Scientist: Our target is 4a-hydroxytetrahydrobiopterin dehydratase from Aquificaceae, a family of bacteria; the enzyme helps recycle the pterin cofactor used by aromatic amino acid hydroxylases. The stretch we have may be one domain of it.
Target sequence: MSAEGKPKVYTPEELKSILSELPEWKLQDGYLTREIRLKNFTQVMMLLNAIAYLAEAYWHHPDVCLGFKHMVIKLKTHELDAITERDCILAKEIERLISLYQSRQ
The binder is a 91-residue minibinder, and this is where it starts: GEEEEAEDFLKAIIQLLGYMRRMRRIGSYIHFSPEFLEEFKKRLERVLIEIEDEELLEELREAAKELRDFDNPDARELVRIVERAFRRRNR

The two are predicted to dock like this:
């Protein structure tokens, strides 16, 4: 993997545009944050597993807080203490997973 | 029923523990709310009384053992809860 290519840090205006595309996500304490309610712990574990796969595929890892019927997903590029394109790419992929699950209801 | 739900709970916990071990980087960023840890403790204690499948119980014990030194305080607390529950079951 190339050691070059630092991820783009978004300006406030760019973040505003990105958040308009991700209405269920918010900026909270410097994190791009998504809270989701789920029916049971099996579904929490299913979503966690899918997020883990994406994190490995994109080589970028969110902070995840687990409850029995909910999950809080937080994204930040810690080395830059900023929201970067890596965070936003992963947030969009995670939201696609969530939408797929919800379309089955 | 209750036995099926208990088995599903144990399998989910074994999966979680194994997941954290195998996916070390993600396991370092997984957190548990205090409410989760308290409910986990209560459920685990009930489940260990109800389950007679020794192979499944040993699988859980081994999964927890492999995470004892994991560099995640919440993971260590989860492991401590599992180990305490087994000690209580054997009394």
């Amino acid at each position: 993997m190339s050691a070059e290519g630092k991820p783009k840090v978004y300006t406030p205006e760019e973040l505003k545009s990105i958040l308009s595309e991700l209405p269920e996500w918010k900026l909270q304490d410097g994190y791009l944050t998504r809270e989701i309610r789920l029916k049971n712990f099996t579904q929490v574990m299913m979503l966690l597993n899918a997020i883990a796969y994406l994190a490995e595929a994109y080589w970028h890892h969110p902070d995840v807080c687990l409850g029995f019927k909910h999950m809080v997903i937080k994204l930040k590029t810690h080395e830059l203490d900023a929201i970067t394109e890596r965070d936003c790419i992963l947030a969009k992929e995670i939201e696609r997973l969530i939408s797929l699950y919800q379309s089955r209801q | 029923g209750e036995e099926e739900e208990a088995e599903d709970f144990l399998k989910a916990i074994i999966q979680l523990l194994g997941y954290m071990r195998r996916m070390r980087r993600i396991g370092s960023y997984i957190h548990f709310s205090p409410e989760f840890l308290e409910e986990f403790k209560k459920r685990l204690e009930r489940v260990l009384i109800e389950i007679e499948d020794e192979e499944l119980l040993e699988e859980l014990r081994e999964a927890a053992k492999e995470l004892r030194d994991f560099d995640n305080p919440d993971a260590r607390e989860l492991v401590r809860i599992v180990e305490r529950a087994f000690r209580r079951r054997n009394r």
What does the site look like?

Colleague: It combines a helix face, with Phe41, Met45, Leu48, Asn49, Ala52 and Glu56, and an exposed strand, Asp63 to Leu66. His61 and Pro62 lead into the strand, and Gly67 and Phe68 follow it. The binder lays helix 1 on the target helix, pairs its own short strand with the target strand, and sets helix 2 near Phe41 and Phe68. Every structure and every outcome we discuss is a computer prediction; none has been measured.

Scientist: The first design carries L16F and M20I in helix 1 and Y29K at the start of the binder strand. How does it fare?

Colleague: It is a better predicted binder and becomes the template. Leu16 touches only Met45, whereas Phe16 reaches Phe41, Met45 and Leu66. Lys29 keeps the backbone pairing with Val64, and its side chain adds a hydrogen bond to the backbone of His61. Residue 20 has no steady contact either way. Lysine's positive charge probably suits the neighbourhood of Asp63, though the three changes can't be separated.

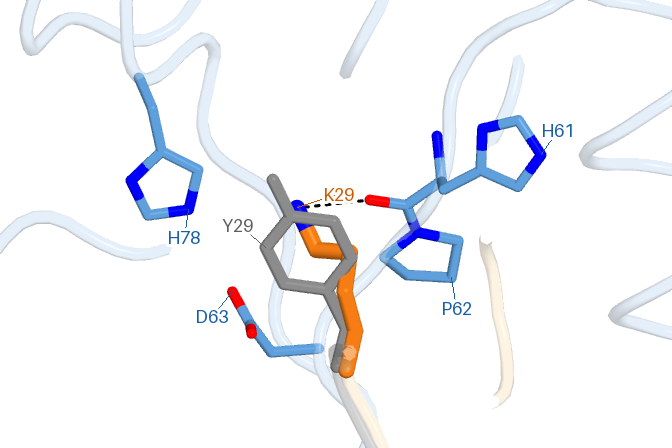
Y29K beside target residues His61, Pro62, Asp63 and His78, with the old side chain gray, the new one orange and the target blue. Throughout, dashed lines are the polar contacts of just the one model drawn; the text counts only contacts that most of the models share.

Scientist: Next come I26L at the end of helix 1, and F36M and R43E in helix 2.

Colleague: Together they are predicted to weaken binding, so the template stays. Leu26 still covers Ala52 and Pro62 and adds Ile51, and Met36 keeps Phe36's contacts and gains Leu66. Residue 43 hardly matters to the contacts. Elsewhere, Arg25 loses its salt bridge with Glu56 and His31 its hydrogen bond to Asp63. The mutated positions themselves don't explain the drop.

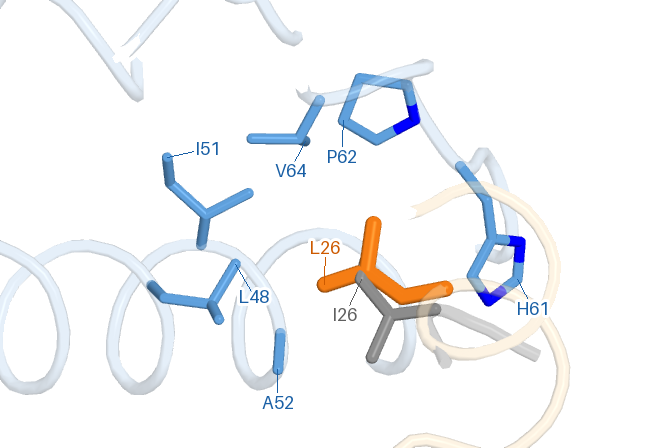
I26L with target residues Leu48, Ile51, Ala52, His61, Pro62 and Val64.

Scientist: What about F16K and R25K in helix 1, with K29L in the strand?

Colleague: That design is a much poorer predicted binder. The template's Phe16 sits among Phe41, Met45 and Leu66, Arg25 pairs with Glu56, and Lys29 lies by Asp63. The model finds no complex it trusts for the mutant, so there are no new contacts to compare. A charged lysine at 16 is likely a bad match for that greasy patch, but the blame can't be assigned to one mutation.

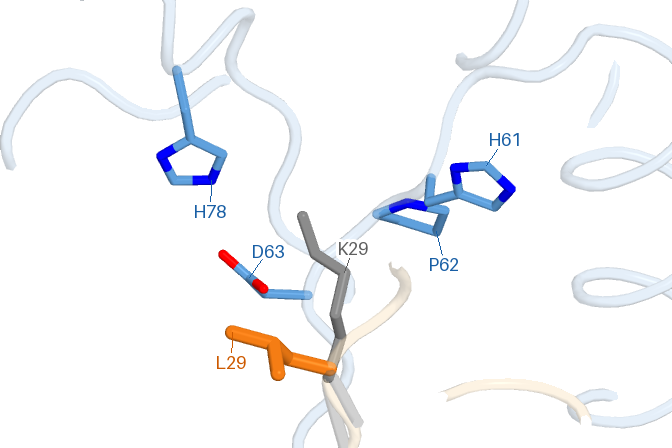
K29L with target residues His61, Pro62, Asp63 and His78.

Scientist: Then R25E in helix 1, S33Q just after the strand, and F40A in helix 2?

Colleague: Binding is predicted to weaken. Gln33 actually gains, packing along Cys65 to Gly67 and pairing its backbone with Leu66. But Glu25 has no steady contact where Arg25 held Glu56, and Ala40 no longer reaches Phe68. The whole pose shifts too. Putting a negative charge at 25, opposite an acidic residue, is a plausible part of the cost.

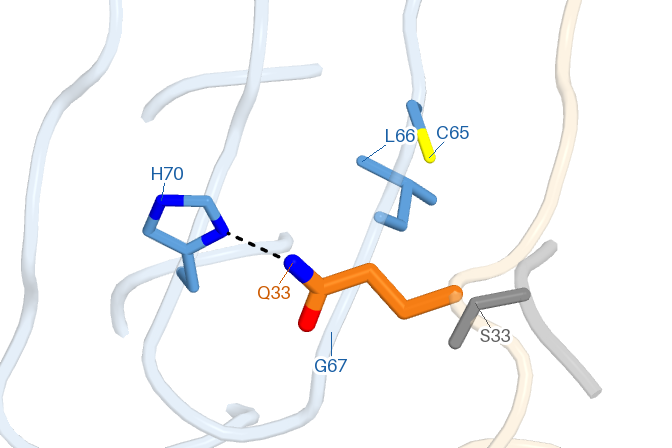
S33Q with target residues Cys65, Leu66, Gly67 and His70.

Scientist: Another design takes Y19L in helix 1, H31E in the strand and F40L in helix 2.

Colleague: This one is a poorer predicted binder than the template. Leu19 still packs on Leu48 and Asn49, and Leu40 on Phe68. Glu31 keeps the backbone pairing with Val64 and Leu66 but loses His31's hydrogen bond to Asp63. Lys29's side chain also lets go of the His61 backbone. Most contacts survive, so they give no clear reason.

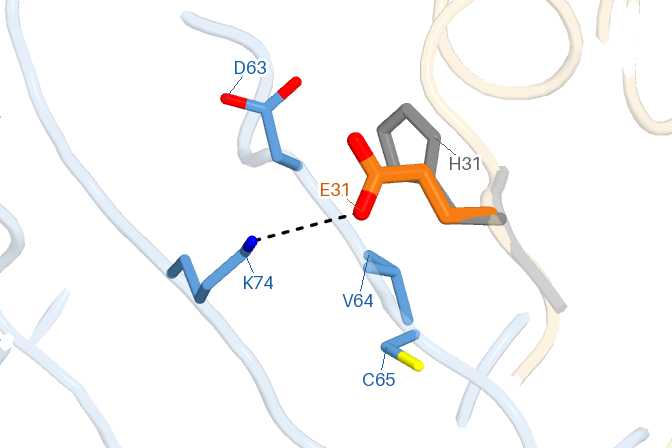
H31E with target residues Asp63, Val64, Cys65 and Lys74.

Scientist: And R25H, F32V and R43F, spread over helix 1, the strand and helix 2?

Colleague: They too are predicted to weaken binding. His25 still packs on Trp59 and His61, without the salt bridge to Glu56. Val32 stays on Leu66, Phe43 finds no steady partner, and Phe40 loses Phe68. Valine is smaller than phenylalanine and may cover Leu66 less well, but nothing here isolates it.

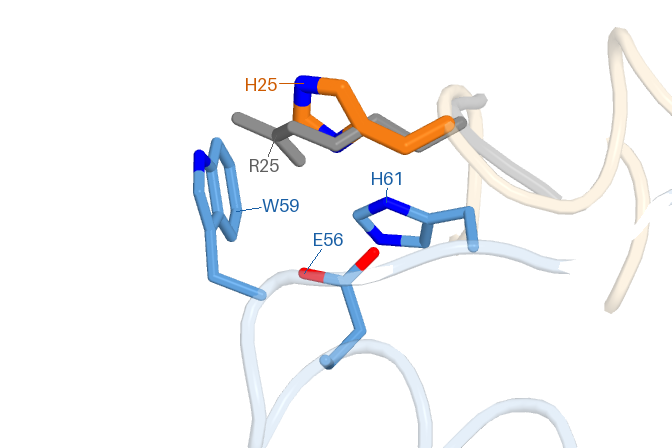
R25H with target residues Glu56, Trp59 and His61.

Scientist: Now more aromatic surface: A12W in helix 1, H31W in the strand, F36Y in helix 2.

Colleague: It is a much poorer predicted binder, despite new contacts. Trp12 reaches Met46 and Asn49, and Tyr36 adds Val44 and Leu66. Trp31 keeps the strand pairing but not the hydrogen bond to Asp63. Meanwhile Phe16 leaves Phe41, Ile26 leaves Pro62, and Lys29 drops its side-chain bond to His61. Swapping a small alanine for tryptophan may crowd the helix and push its neighbours off.

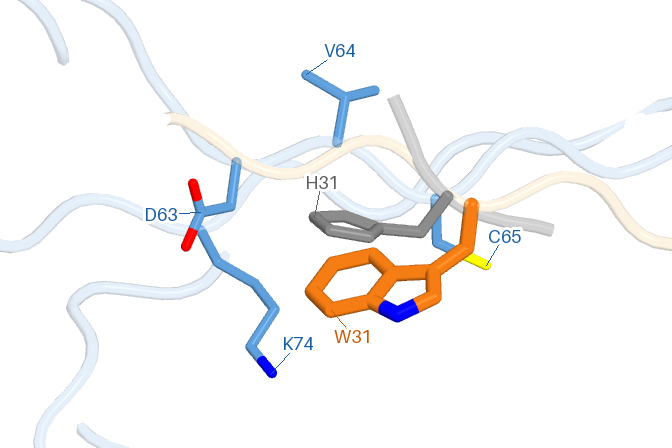
H31W with target residues Asp63, Val64, Cys65 and Lys74.

Scientist: The next set is polar: M23R and R25Q in helix 1, F36Q in helix 2.

Colleague: Predicted binding weakens again, and the template holds. Gln36 keeps Gly67 and hydrogen-bonds to the backbone of Phe68, but gives up Phe41. Gln25 loses the salt bridge to Glu56, while Arg23 only grazes that residue. Phe9, Ala12 and Ile13 move onto Phe41, which evidently doesn't compensate. Glutamine is probably too polar to replace phenylalanine beside Phe41.

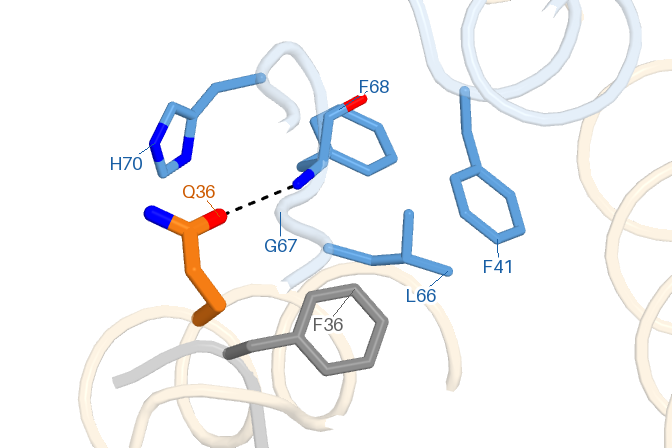
F36Q with target residues Phe41, Leu66, Gly67, Phe68 and His70.

Scientist: What happens with Q15M in helix 1, H31F in the strand and F36Y in helix 2?

Colleague: The result is a much poorer predicted binder. Tyr36 matches Phe36's contacts, and residue 15 has none before or after. Phe31 packs on Asp63, Val64 and Cys65 but can't replace the hydrogen bond to Asp63. The Arg25 salt bridge and Lys29's bond to the His61 backbone go as well. A greasy ring at 31 seems a poor trade for a polar side chain, with the caveat that F36Y came along.

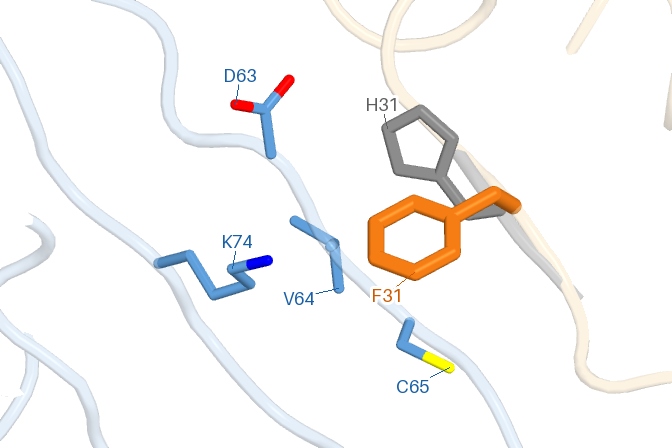
H31F with target residues Asp63, Val64, Cys65 and Lys74.

Scientist: And A12G in helix 1, F32E in the strand, F36L in helix 2?

Colleague: Much poorer again, as predicted binders go. In the template, Phe32 covers Leu66 and Phe36 covers Phe41, Gly67 and Phe68; Ala12 has no steady contact. The mutant yields no pose worth reading in detail. A charged glutamate facing oily Leu66 is the likeliest problem, though the design doesn't test it alone.

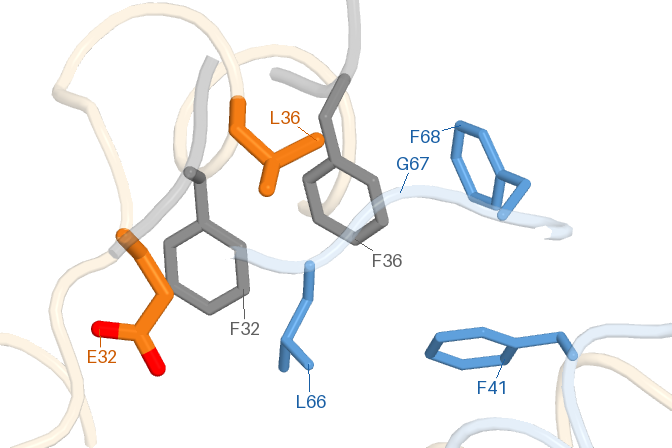
F36L and F32E with target residues Phe41, Leu66, Gly67 and Phe68.

Scientist: Helix 1 alone, then: F16W, Y19T and R25H.

Colleague: The trio is predicted to weaken binding. Trp16 holds Met45 and picks up Leu48, but loses Phe41 and Leu66. Thr19 hydrogen-bonds to Asn49 yet no longer packs on Leu48. His25 keeps only His61. Tryptophan is perhaps too large to settle where Phe16 does.

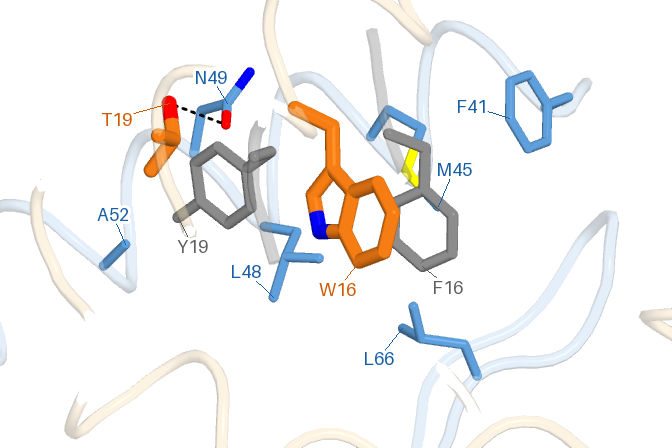
F16W and Y19T with target residues Phe41, Met45, Leu48, Asn49, Ala52 and Leu66.

Scientist: H31E returns here, with I26G at the end of helix 1 and E66N in helix 3.

Colleague: This design is a better predicted binder, and it is the new template. Gly26 gives up Ile26's packing on Ala52 and Pro62, Glu31 keeps the strand pairing, and residue 66 never touches the target. The pose shifts: Phe9 now meets Phe41 and Met45, and Tyr19 gains Ala52, while Phe16 leaves Phe41 and Arg25 its salt bridge. Glycine's small size may let the helix resettle, but no variant isolates that. H31E sat in a poorer design earlier, so its effect depends on its company.

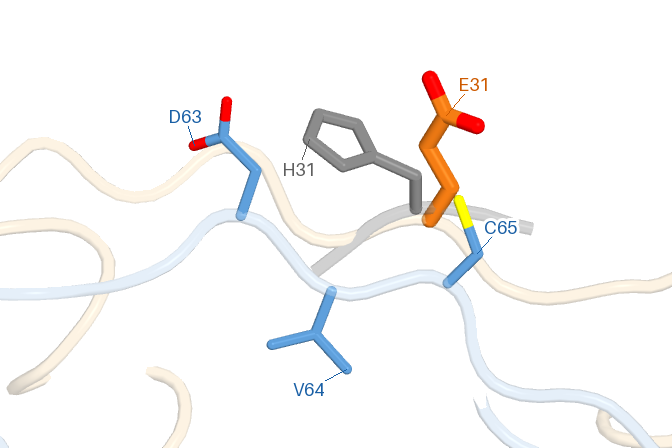
H31E with target residues Asp63, Val64 and Cys65.

Scientist: On that template, R22F in helix 1, G27D in the loop and E39R in helix 2?

Colleague: It turns out a much poorer predicted binder. Phe22 still packs on Glu56, without arginine's charge. Arg39 keeps Phe68 but loses Phe41. Asp27 touches His78 and lies close to Glu79, where two negative charges should repel. Phe9 also leaves Met45, and Ser28's side chain loses its bond to the Pro62 backbone.

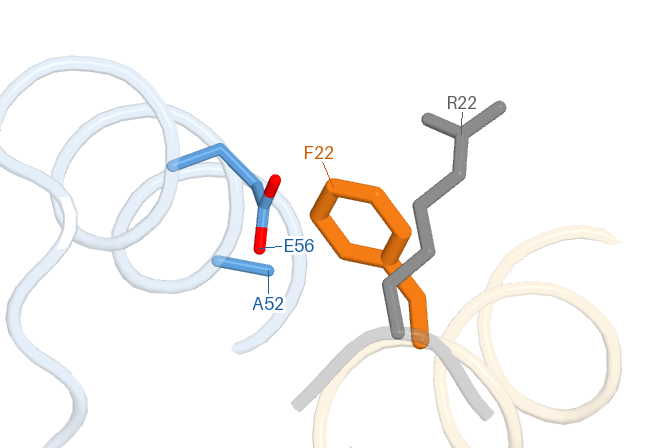
R22F with target residues Ala52 and Glu56.

Scientist: Now three mutations in helix 1: A12G, Q15D and Y19A.

Colleague: They are predicted to strengthen binding, and all three go into the template. Yet the contacts shrink: Ala19 keeps Asn49 but gives up Ala52 and Tyr53, and residues 12 and 15 only brush Asn49. The interface doesn't show why this helps, or which mutation does it.

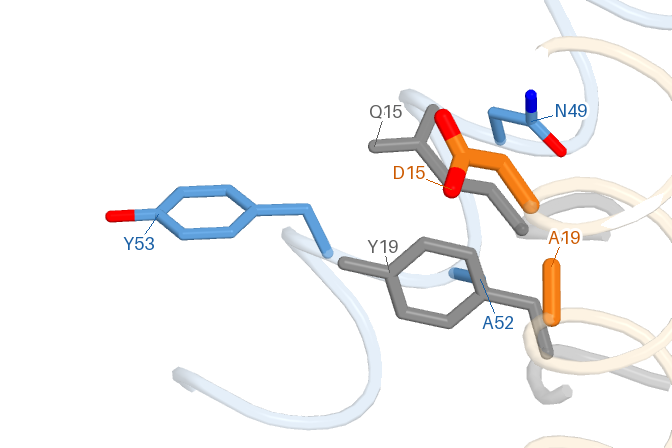
Y19A and Q15D with target residues Asn49, Ala52 and Tyr53.

Scientist: Then F16L and R22M in helix 1, with E39K in helix 2.

Colleague: A poorer predicted binder, so nothing is carried forward. Leu16 holds Met45 but loses Leu48 and Leu66, probably because it is smaller than phenylalanine. Met22 packs on Ala52 and Glu56, and Lys39 keeps Phe68 but not Phe41. Any of the three could contribute.

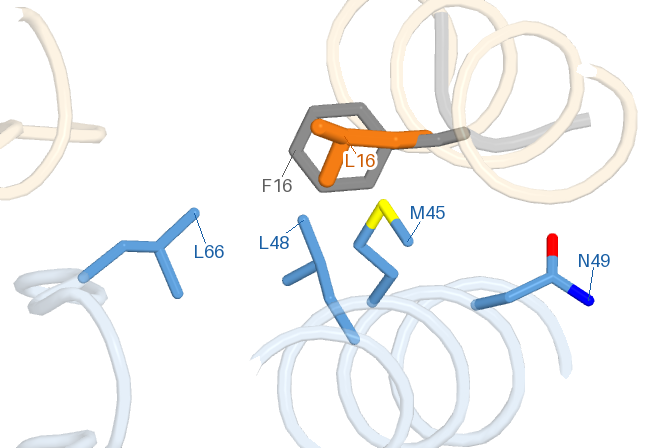
F16L with target residues Met45, Leu48, Asn49 and Leu66.

Scientist: How about F32L in the strand, R46E in helix 2 and L60A in helix 3?

Colleague: Predicted binding is essentially unchanged, and the template stays. Leu32 still covers Leu66, one greasy side chain standing in for another. Residues 46 and 60 don't touch the target before or after. Ser33's side chain gains a bond to the Leu66 backbone, while Ala19 loses Asn49.

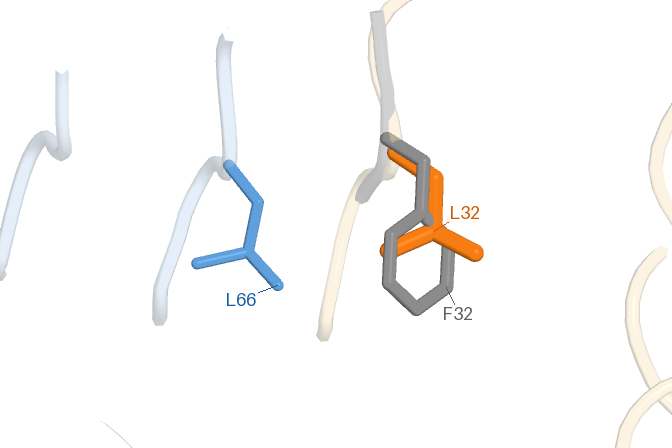
F32L with target residue Leu66.

Scientist: And A19F and R22N in helix 1, with F32I in the strand?

Colleague: The combination is predicted to weaken binding. Phe19 spreads over Ala52, Ala55, His61, Pro62 and Val64, Asn22 hydrogen-bonds to Glu56, and Ile32 stays on Leu66. But Phe9 and Ile13 come off Met45, and Ile20 off Leu48. The bulk at 19 may be displacing the rest of helix 1.

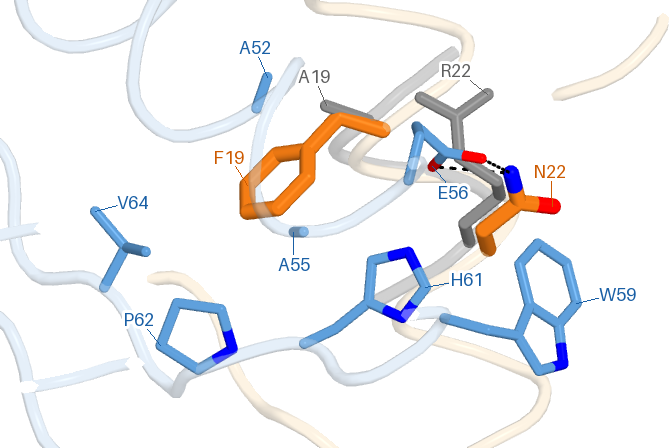
A19F and R22N, the old binder laid onto the new pose, with target residues Ala52, Ala55, Glu56, Trp59, His61, Pro62 and Val64.

Scientist: So which design stands as the best?

Colleague: The one that brought in A12G, Q15D and Y19A, on top of the two earlier gains. It is a much better predicted binder than the start, with a confidently modelled interface.
Its sequence: GEEEEAEDFLKGIIDFLGAIRRMRRGGSKIEFSPEFLEEFKKRLERVLIEIEDEELLEELREAAKNLRDFDNPDARELVRIVERAFRRRNR

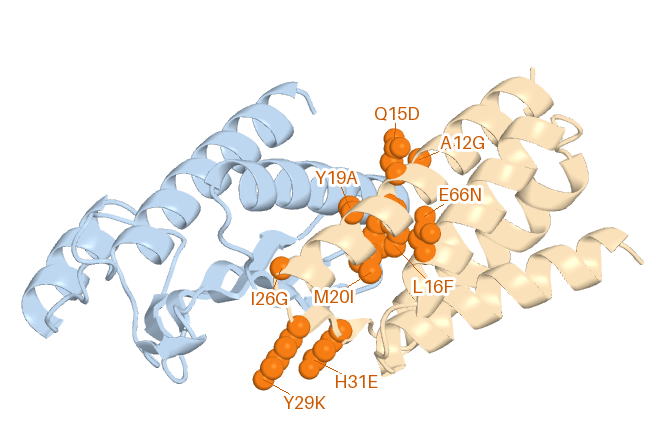
The whole final complex, target pale blue and binder pale orange, with side chains that differ from the start as orange spheres.

Scientist: What does this target want from a binder?

Colleague: The predictions favor a greasy core. Phe16 belongs over Met45, Leu48 and Leu66: leucine, tryptophan and lysine there all came in poorer designs. Phe36 also looks worth keeping, as every replacement tried came in a poorer design. Position 32 needs a greasy side chain on Leu66; leucine may do, while glutamate is a poor bet.

Scientist: And the polar parts?

Colleague: Keep the strand's backbone pairing with Val64 and Leu66, with lysine at 29 near Asp63. At 31, polar glutamate is in the best design, while tryptophan and phenylalanine came in much poorer ones. Arginine at 22 suits Glu56, and glutamate at 39 keeps Phe41 covered where lysine or arginine doesn't. Small residues at 19 and 26 are in the best design, though their separate effects are unknown. Avoid extra bulk along helix 1 and negative charge near Glu79. And don't just count contacts: several designs gained some and were still predicted to bind less well.